# Replacements in a nanobody against sperm-associated antigen 7

Our target was sperm-associated antigen 7, or possibly one domain of it.

Target sequence: GSSGSSGQKVEFRKRMEKEVSDFIQDSGQIKKKFQPMNKIERSILHDVVEVAGLTSFSFGEDDDCRYVMIFKKEFAPSDEELDSYRRGSGPSSG

Starting nanobody, numbered sequentially like the target: QVQLQESGGGLVQAGGSLRLSCAASERTFSILTLGWFRQAPGREREFLAQISAFGGRTYYAESVKDRTTISRDNAKNTVYLEMNNLNADDTGIYFCAAKEGPFIRPRDEDAYWGQGTQVTVSS

Here is the predicted structure of the unmutated complex.
């Protein structure tokens, strides 16, 4: 693509694989929010998470604020919880 | 915004095959997760198949996995569904969907949806 060379995508993927591996190993963590990132970066992160057997979703309306959350499979969010993230109210709404 | 258009629906004989296409109007088609769903009259939309953005990984509903194939052609911005050995229970409106992220839910507000194409299986 026009943004990011294949080498930059490979390096970003390696970083995300490391972060996801650390998340898996930390038994005290059930979900993780990543900093906002562009659509290419988010797609790579989603792919890494999918390969790892975990669950992920993107939130935020603007590309500048759009971020990924990842979840251990047994703690995947409900539709109601997802709706609260979309509206910015968090998991305590309801 | 991503616009999706299904084609290839219509009347099919029982025991026959279904070949659907869905063309997208999006330059970044290659980074989207793509899926196919269907909805029979009076029923909720049901997942059929999904293909990932990377690696060509595919997922199928258990009920159709033995007779269904999803594929994508990024050069043509098109996702395909093939389903064999059709029966009356396969009658319904078939929808394609595209999403940022690996899992498309039947009522997914984060996904882009086509208008659907009718498939009717006659005996």
């Amino acid at each position: 693509g026009s943004s990011g060379s294949s080498g930059q995508k490979v390096e970003f993927r390696k970083r995300m694989e490391k972060e996801v591996s650390d998340f898996i190993q930390d038994s005290g963590q059930i979900k993780k929010k990543f900093q906002p990132m562009n659509k290419i970066e988010r797609s790579i992160l989603h792919d890494v998470v999918e390969v790892a057997g975990l669950t992920s979703f993107s939130f935020g309306e603007d590309d500048d604020c759009r971020y990924v959350m990842i979840f251990k499979k047994e703690f995947a969010p409900s539709d109601e919880e997802l709706d609260s993230y979309r509206r910015g109210s968090g998991p305590s709404s309801g | 915004q991503v616009q999706l258009q299904e084609s290839g629906g219509g009347l099919v004989q029982a025991g026959g095959s279904l070949r659907l296409s869905c063309a997208a109007s999006e330059r970044t088609f290659s980074i989207l997760t793509l899926g196919w769903f269907r909805q029979a009259p009076g029923r909720e939309r049901e997942f059929l198949a999904q293909i990932s953005a990377f690696g060509g990984r595919t997922y199928y509903a258990e009920s159709v996995k033995d007779r269904t194939t999803i594929s994508r052609d990024n050069a043509k911005n098109t996702v395909y569904l093939e389903m064999n050995n059709l029966n009356a229970d396969d009658t319904g409106i078939y929808f394609c969907a595209a999403k940022e992220g690996p899992f498309i839910r039947p009522r997914d507000e984060d996904a882009y949806w086509g208008q659907g194409t009718q498939v009717t299986v006659s005996s």

Every structure and outcome here came from a computed model of the interface, and none was measured.

## S to N at position 52

We began in the binder's CDR2 with S to N at position 52, where the serine only grazed the target's E50. Predicted binding held about level, so the starting design remained the running best. The asparagine hydrogen-bonded to E50, but elsewhere the binder's R105 settled against the target's D79 and near the like-charged R86. Gains and costs may have cancelled.

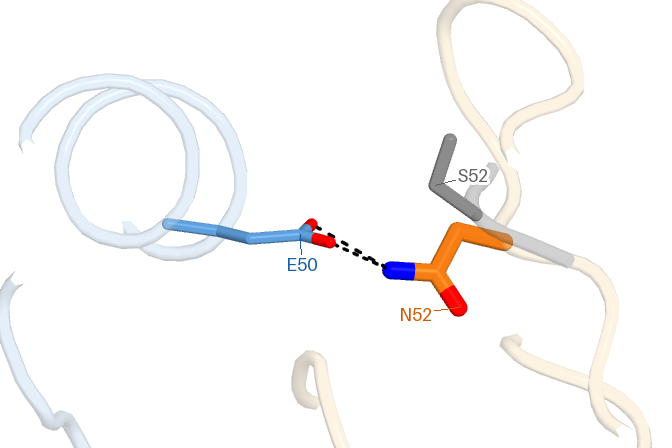
S to N at position 52 beside the target's E50, with the old side chain gray, the new one orange and target residues blue. In every panel, a dashed line is a polar contact in that particular model; some don't hold up in repeat predictions, and the text doesn't count them.

## T to E at position 28

Next came T to E at position 28, in CDR1, where the threonine rested against the target's K39. The mutant was predicted to bind much as before, and was not kept. The glutamate leaned on the same lysine without forming a salt bridge, so its charge apparently added little.

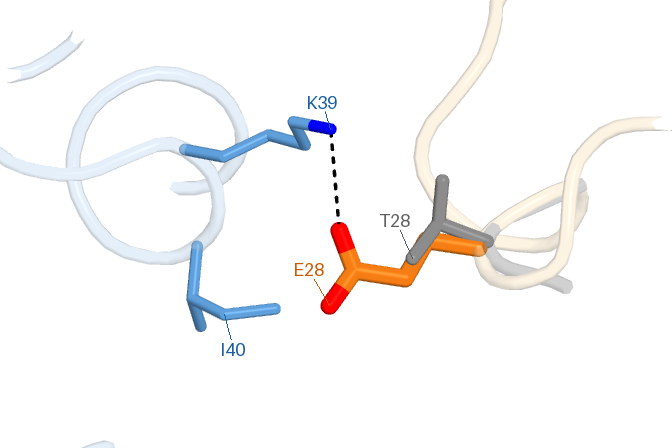
T to E at position 28, with the target's K39 and I40.

## I to Y at position 31, T to R at position 33 and L to P at position 34

This mutant combined I to Y at position 31, T to R at position 33 and L to P at position 34, all in CDR1. The isoleucine had touched the target's K39 and S43, while the other two had no lasting contact. In the model, the combination appeared to enhance binding, and it became the running best.

The binder's Y31 hydrogen-bonded to the target's K9, lay against I40 and S43, and bonded to S43 through its own backbone. The binder's R33 hydrogen-bonded to S43, including its backbone, rested on H46 and formed a salt bridge with E50. The proline stayed out of contact. Longer side chains plausibly reached more of the target's helix, but this mutant alone could not apportion the credit.

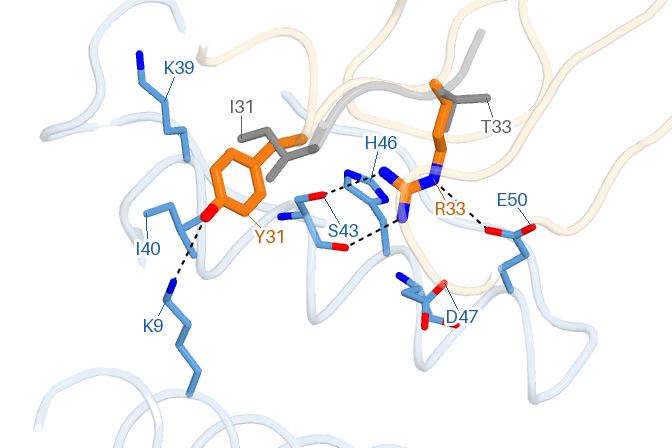
I to Y at position 31 and T to R at position 33, with the target's K9, K39, I40, S43, H46, D47 and E50.

## D to L at position 110

In CDR3, we had D to L at position 110. The aspartate formed salt bridges with the target's R66 and R86, and also lay against R86. The binder bearing leucine was predicted to fall far below the running best. Leucine still touched R86 but could not pair with either charge, which probably explained much of the loss. The binder's R33 also lost a bond to the target's S43, and its P102 came off H46.

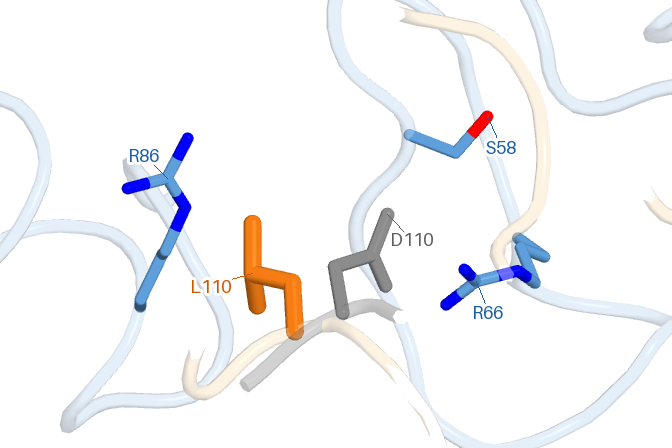
D to L at position 110, with the target's S58, R66 and R86.

## R to M at position 33

Then came R to M at position 33, where arginine engaged the target's S43, H46 and E50. This mutant's predicted binding underperformed the running best. Methionine kept only a contact with E50. It is long but uncharged and cannot donate side-chain hydrogen bonds, so the arginine's polar tip seemed to matter.

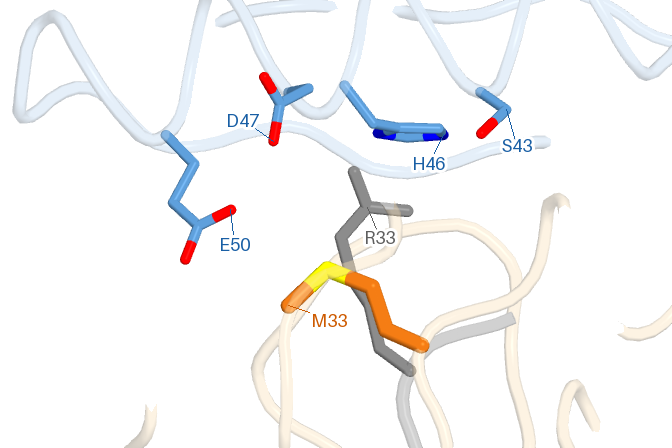
R to M at position 33, with the target's S43, H46, D47 and E50.

## R to Q at position 57

Over in CDR2, the replacement was R to Q at position 57, where arginine formed salt bridges with the target's D47 and E50. With glutamine, the complex was predicted to be far less stable. The new residue found no lasting contact, and the binder's R33 lost a bond to the target's S43. A neutral amide was presumably a poor match for this acidic patch.

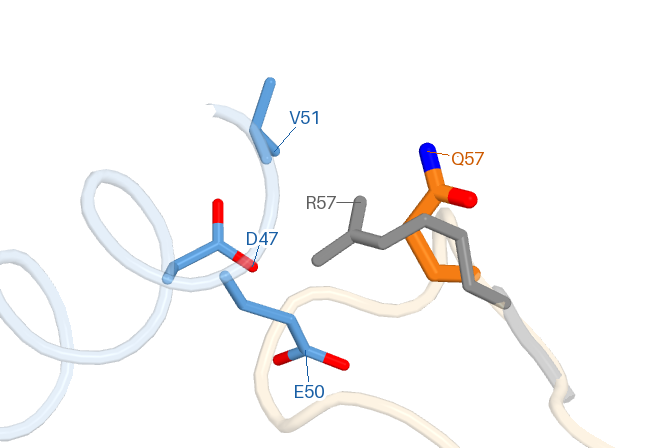
R to Q at position 57, with the target's D47, E50 and V51.

## P to L at position 102

Next was P to L at position 102, in CDR3, where proline sat against the target's H46. Predicted binding improved, and this mutant became the running best. The leucine lay against the target's E50 instead. Its longer reach may have let it cover the glutamate's carbon stem, and removing proline may also have relaxed the loop.

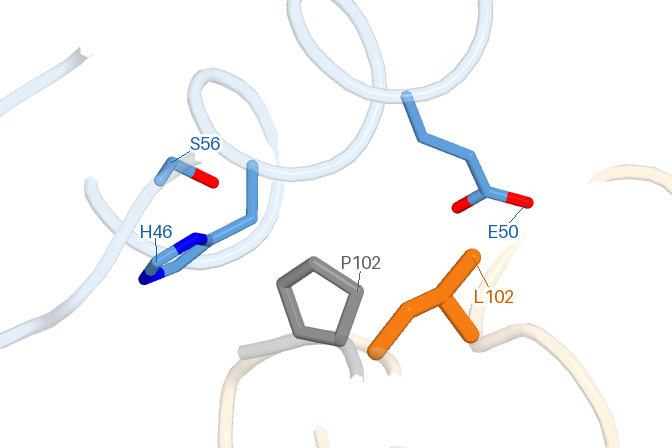
P to L at position 102, with the target's H46, E50 and S56.

## R to T at position 33

R to T at position 33 restored the starting residue in place of the arginine that held the target's S43, H46 and E50. The binder was now expected to bind far less readily. Threonine made no lasting contact, and the binder's R105 slipped off the target's D79. This isolated the arginine's value: short threonine fared worse than long methionine had, suggesting that both reach and polar chemistry counted.

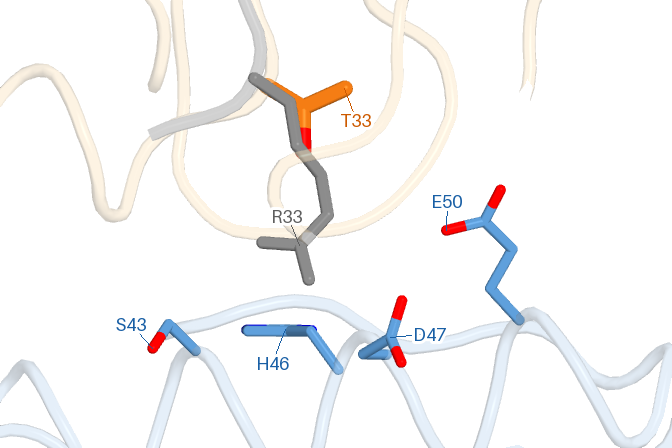
R to T at position 33, with the target's S43, H46, D47 and E50.

## E to P at position 109

With E to P at position 109, we came to a CDR3 glutamate lying near the target's like-charged D83. The modeled replacement appeared to leave binding about the same, and was not kept. Proline touched the target's R86, and the binder's S52 gained a hydrogen bond to E50, but its D110 lost the salt bridge to R66. That loss may have offset any relief from repulsion.

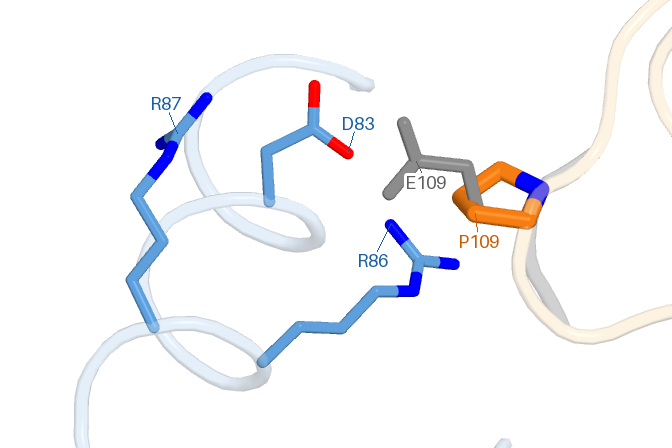
E to P at position 109, with the target's D83, R86 and R87.

## L to V at position 102

Now consider L to V at position 102, where leucine lay against the target's E50. The binder bearing valine badly underperformed the running best in the prediction. Valine touched the target's F57 instead, while the binder's R33 lost a bond to S43 and its D110 let go of R86. A shorter side chain that branches near the backbone may have seated the loop differently.

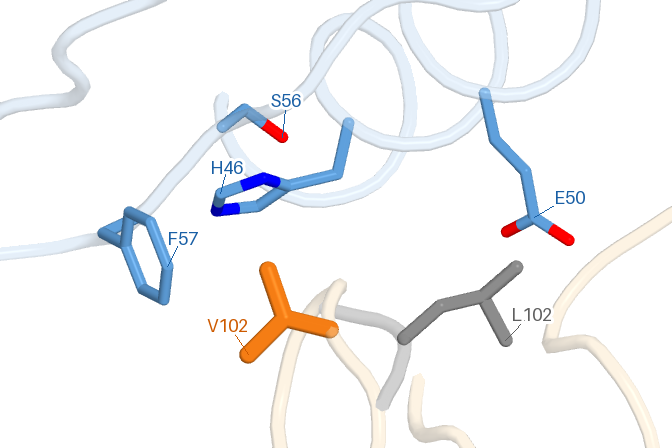
L to V at position 102, with the target's H46, E50, S56 and F57.

## R to K at position 57

R to K at position 57 exchanged the arginine paired with the target's D47 and E50. This mutant's predicted binding paralleled the running best, which stayed in place. Lysine only brushed E50, the binder's S52 gained a hydrogen bond to that residue, and its D110 lost hold of the target's R86. Set beside glutamine, this suggested that a positive charge near the acidic patch mattered more than the particular salt bridges.

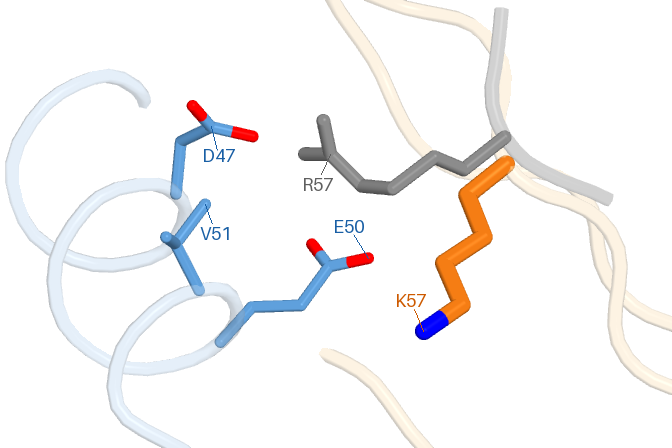
R to K at position 57, with the target's D47, E50 and V51.

## Y to N at position 31

Back in CDR1 came Y to N at position 31, where tyrosine engaged the target's K9, I40 and S43. With asparagine, the complex was expected to be much less stable. The new residue kept its contact and backbone bond with S43 but reached neither K9 nor I40, so the ring's length and surface probably mattered. The binder's R33 also lost a bond to the target's S43, and its D110 parted from R86.

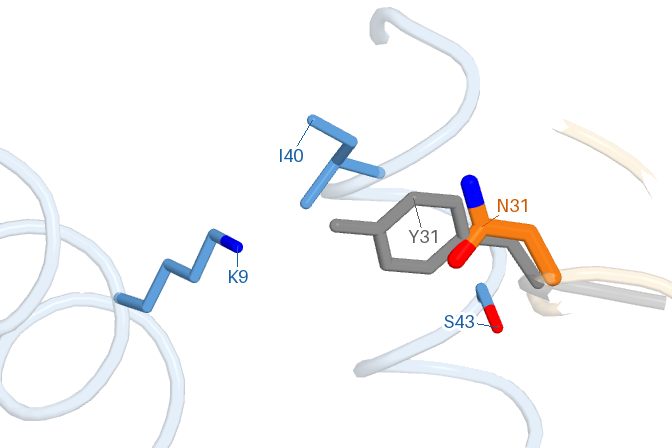
Y to N at position 31, with the target's K9, I40 and S43.

## Y to I at position 31, R to T at position 33 and L to V at position 102

This mutant joined Y to I at position 31, R to T at position 33 and L to V at position 102. Between them, the old residues touched the target's K9, I40, S43, H46 and E50. Predicted binding worsened sharply.

Isoleucine touched the target's K39 and I40 and kept the backbone bond to S43, but missed K9. Threonine had no lasting contact, valine rested on E50, and the binder's E100 gained a contact with S58. The threonine and valine had each been costly alone, so we could not judge the isoleucine separately.

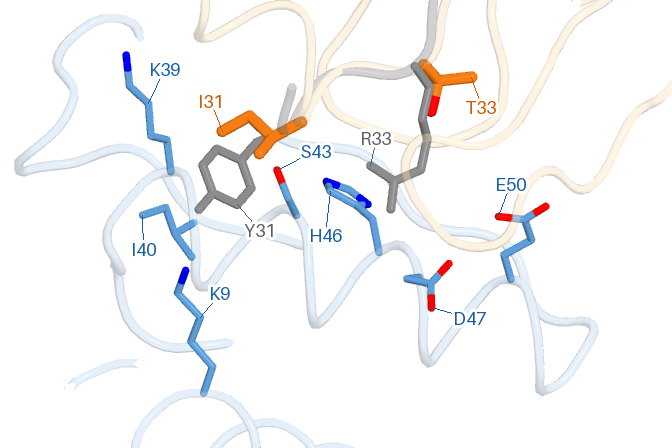
Y to I at position 31 and R to T at position 33, with the target's K9, K39, I40, S43, H46, D47 and E50.

## K to G at position 99

At the start of CDR3 came K to G at position 99, where lysine hardly reached the target's F57. The binder was now predicted to bind more readily, and became the running best. Glycine made no lasting contact itself, but the binder's E100 settled against the target's S58, and its R105 against L82. Less bulk or a more flexible backbone may have helped the loop fit.

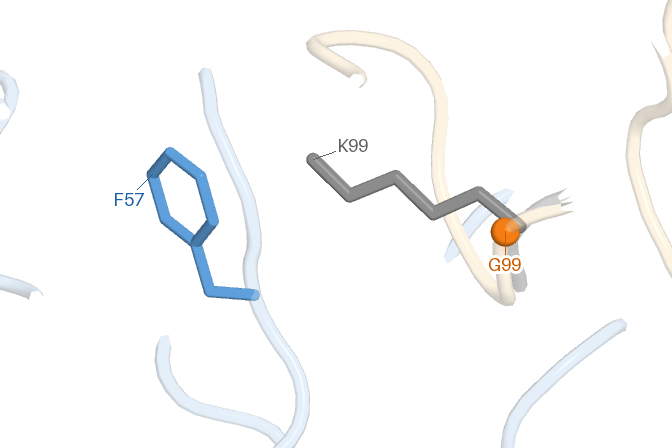
K to G at position 99, with the target's F57.

## E to P at position 109

On this new background came E to P at position 109, where the glutamate now had no lasting target contact. In the model, binding appeared essentially unaffected, and the running best stood. Proline made no contact either, consistent with a tolerant position at the edge of the interface.

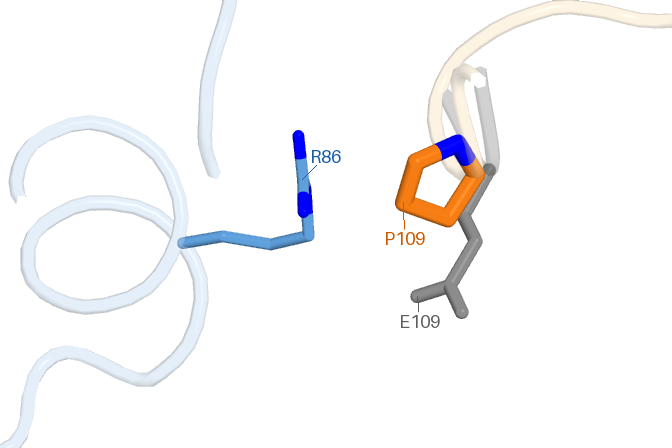
E to P at position 109, with the target's R86.

## R to V at position 105

Next we had R to V at position 105, a CDR3 arginine lying against the target's D79 and L82. The binder bearing valine was predicted to underperform the running best. Valine touched neither, and the binder's D110 lost some contact with the target's R86. It was probably too short to reach that helix.

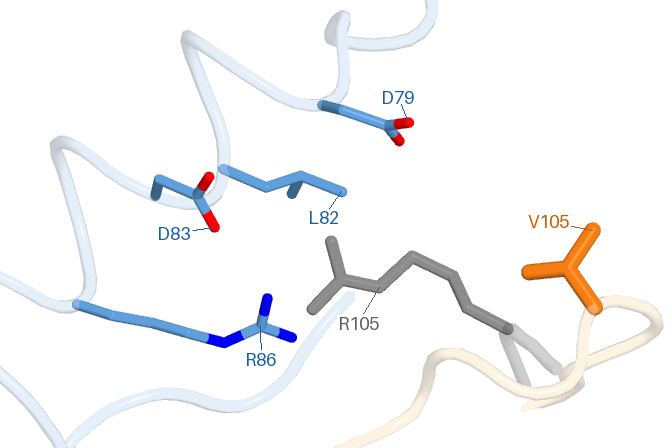
R to V at position 105, with the target's D79, L82, D83 and R86.

## D to Y at position 110

D to Y at position 110 exchanged the aspartate that bridged the target's R66 and R86. This mutant's predicted binding fell far short of the running best. Tyrosine found no lasting contact. The binder's E109 picked up a salt bridge to R86, but its R33 lost a bond to S43 and its R105 left L82. As with leucine, a larger neutral residue seemed unable to stand in for the acid.

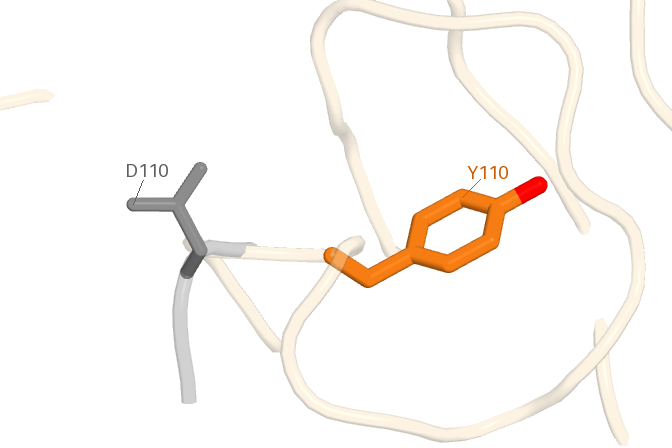
D to Y at position 110, with the old binder laid onto the new pose and no target residue near enough to draw.

## The resulting nanobody

The overall best carried Y31, R33, P34, G99 and L102. It was predicted to bind far better than the start, with a confidently modeled interface.

Final sequence: QVQLQESGGGLVQAGGSLRLSCAASERTFSYLRPGWFRQAPGREREFLAQISAFGGRTYYAESVKDRTTISRDNAKNTVYLEMNNLNADDTGIYFCAAGEGLFIRPRDEDAYWGQGTQVTVSS

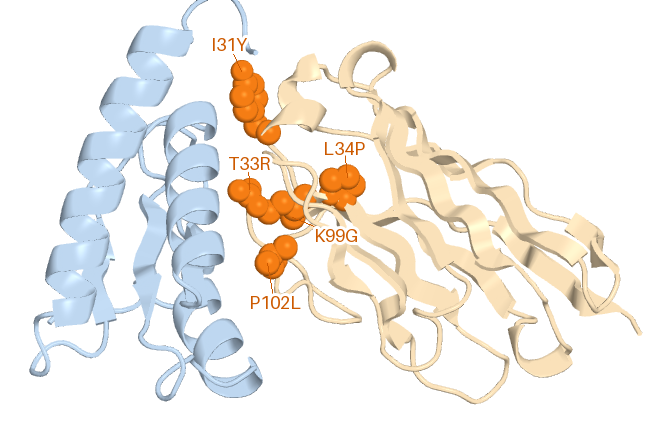
The whole final complex, with the target pale blue, the binder pale orange and side chains differing from the start as orange spheres.

## What this target wants from a binder

Along the target's helix from K39 to E50, the predictions favored long side chains: tyrosine at binder position 31 to reach K9, I40 and S43, arginine at 33 for S43, H46 and E50, and leucine at 102 against E50. Beside the target's D47 and E50, they favored a positive charge at binder position 57, either arginine or lysine.

In CDR3, they favored aspartate at 110 facing the target's R66 and R86, a long arginine at 105 against D79 and L82, and glycine over lysine at 99. Other binder residues contributed contacts but were never varied: F54 with the target's S43, I44 and D47, E100 with R42, S58 and R66, F103 with T55 and F57, and D108 with R86. Proline at 34 was never tested alone.

The replacements at binder positions 28, 52 and 109 made little predicted difference. What the predictions disfavored was shortening the side chains at 31, 33, 102 or 105, or removing the charge at 33, 57 or 110.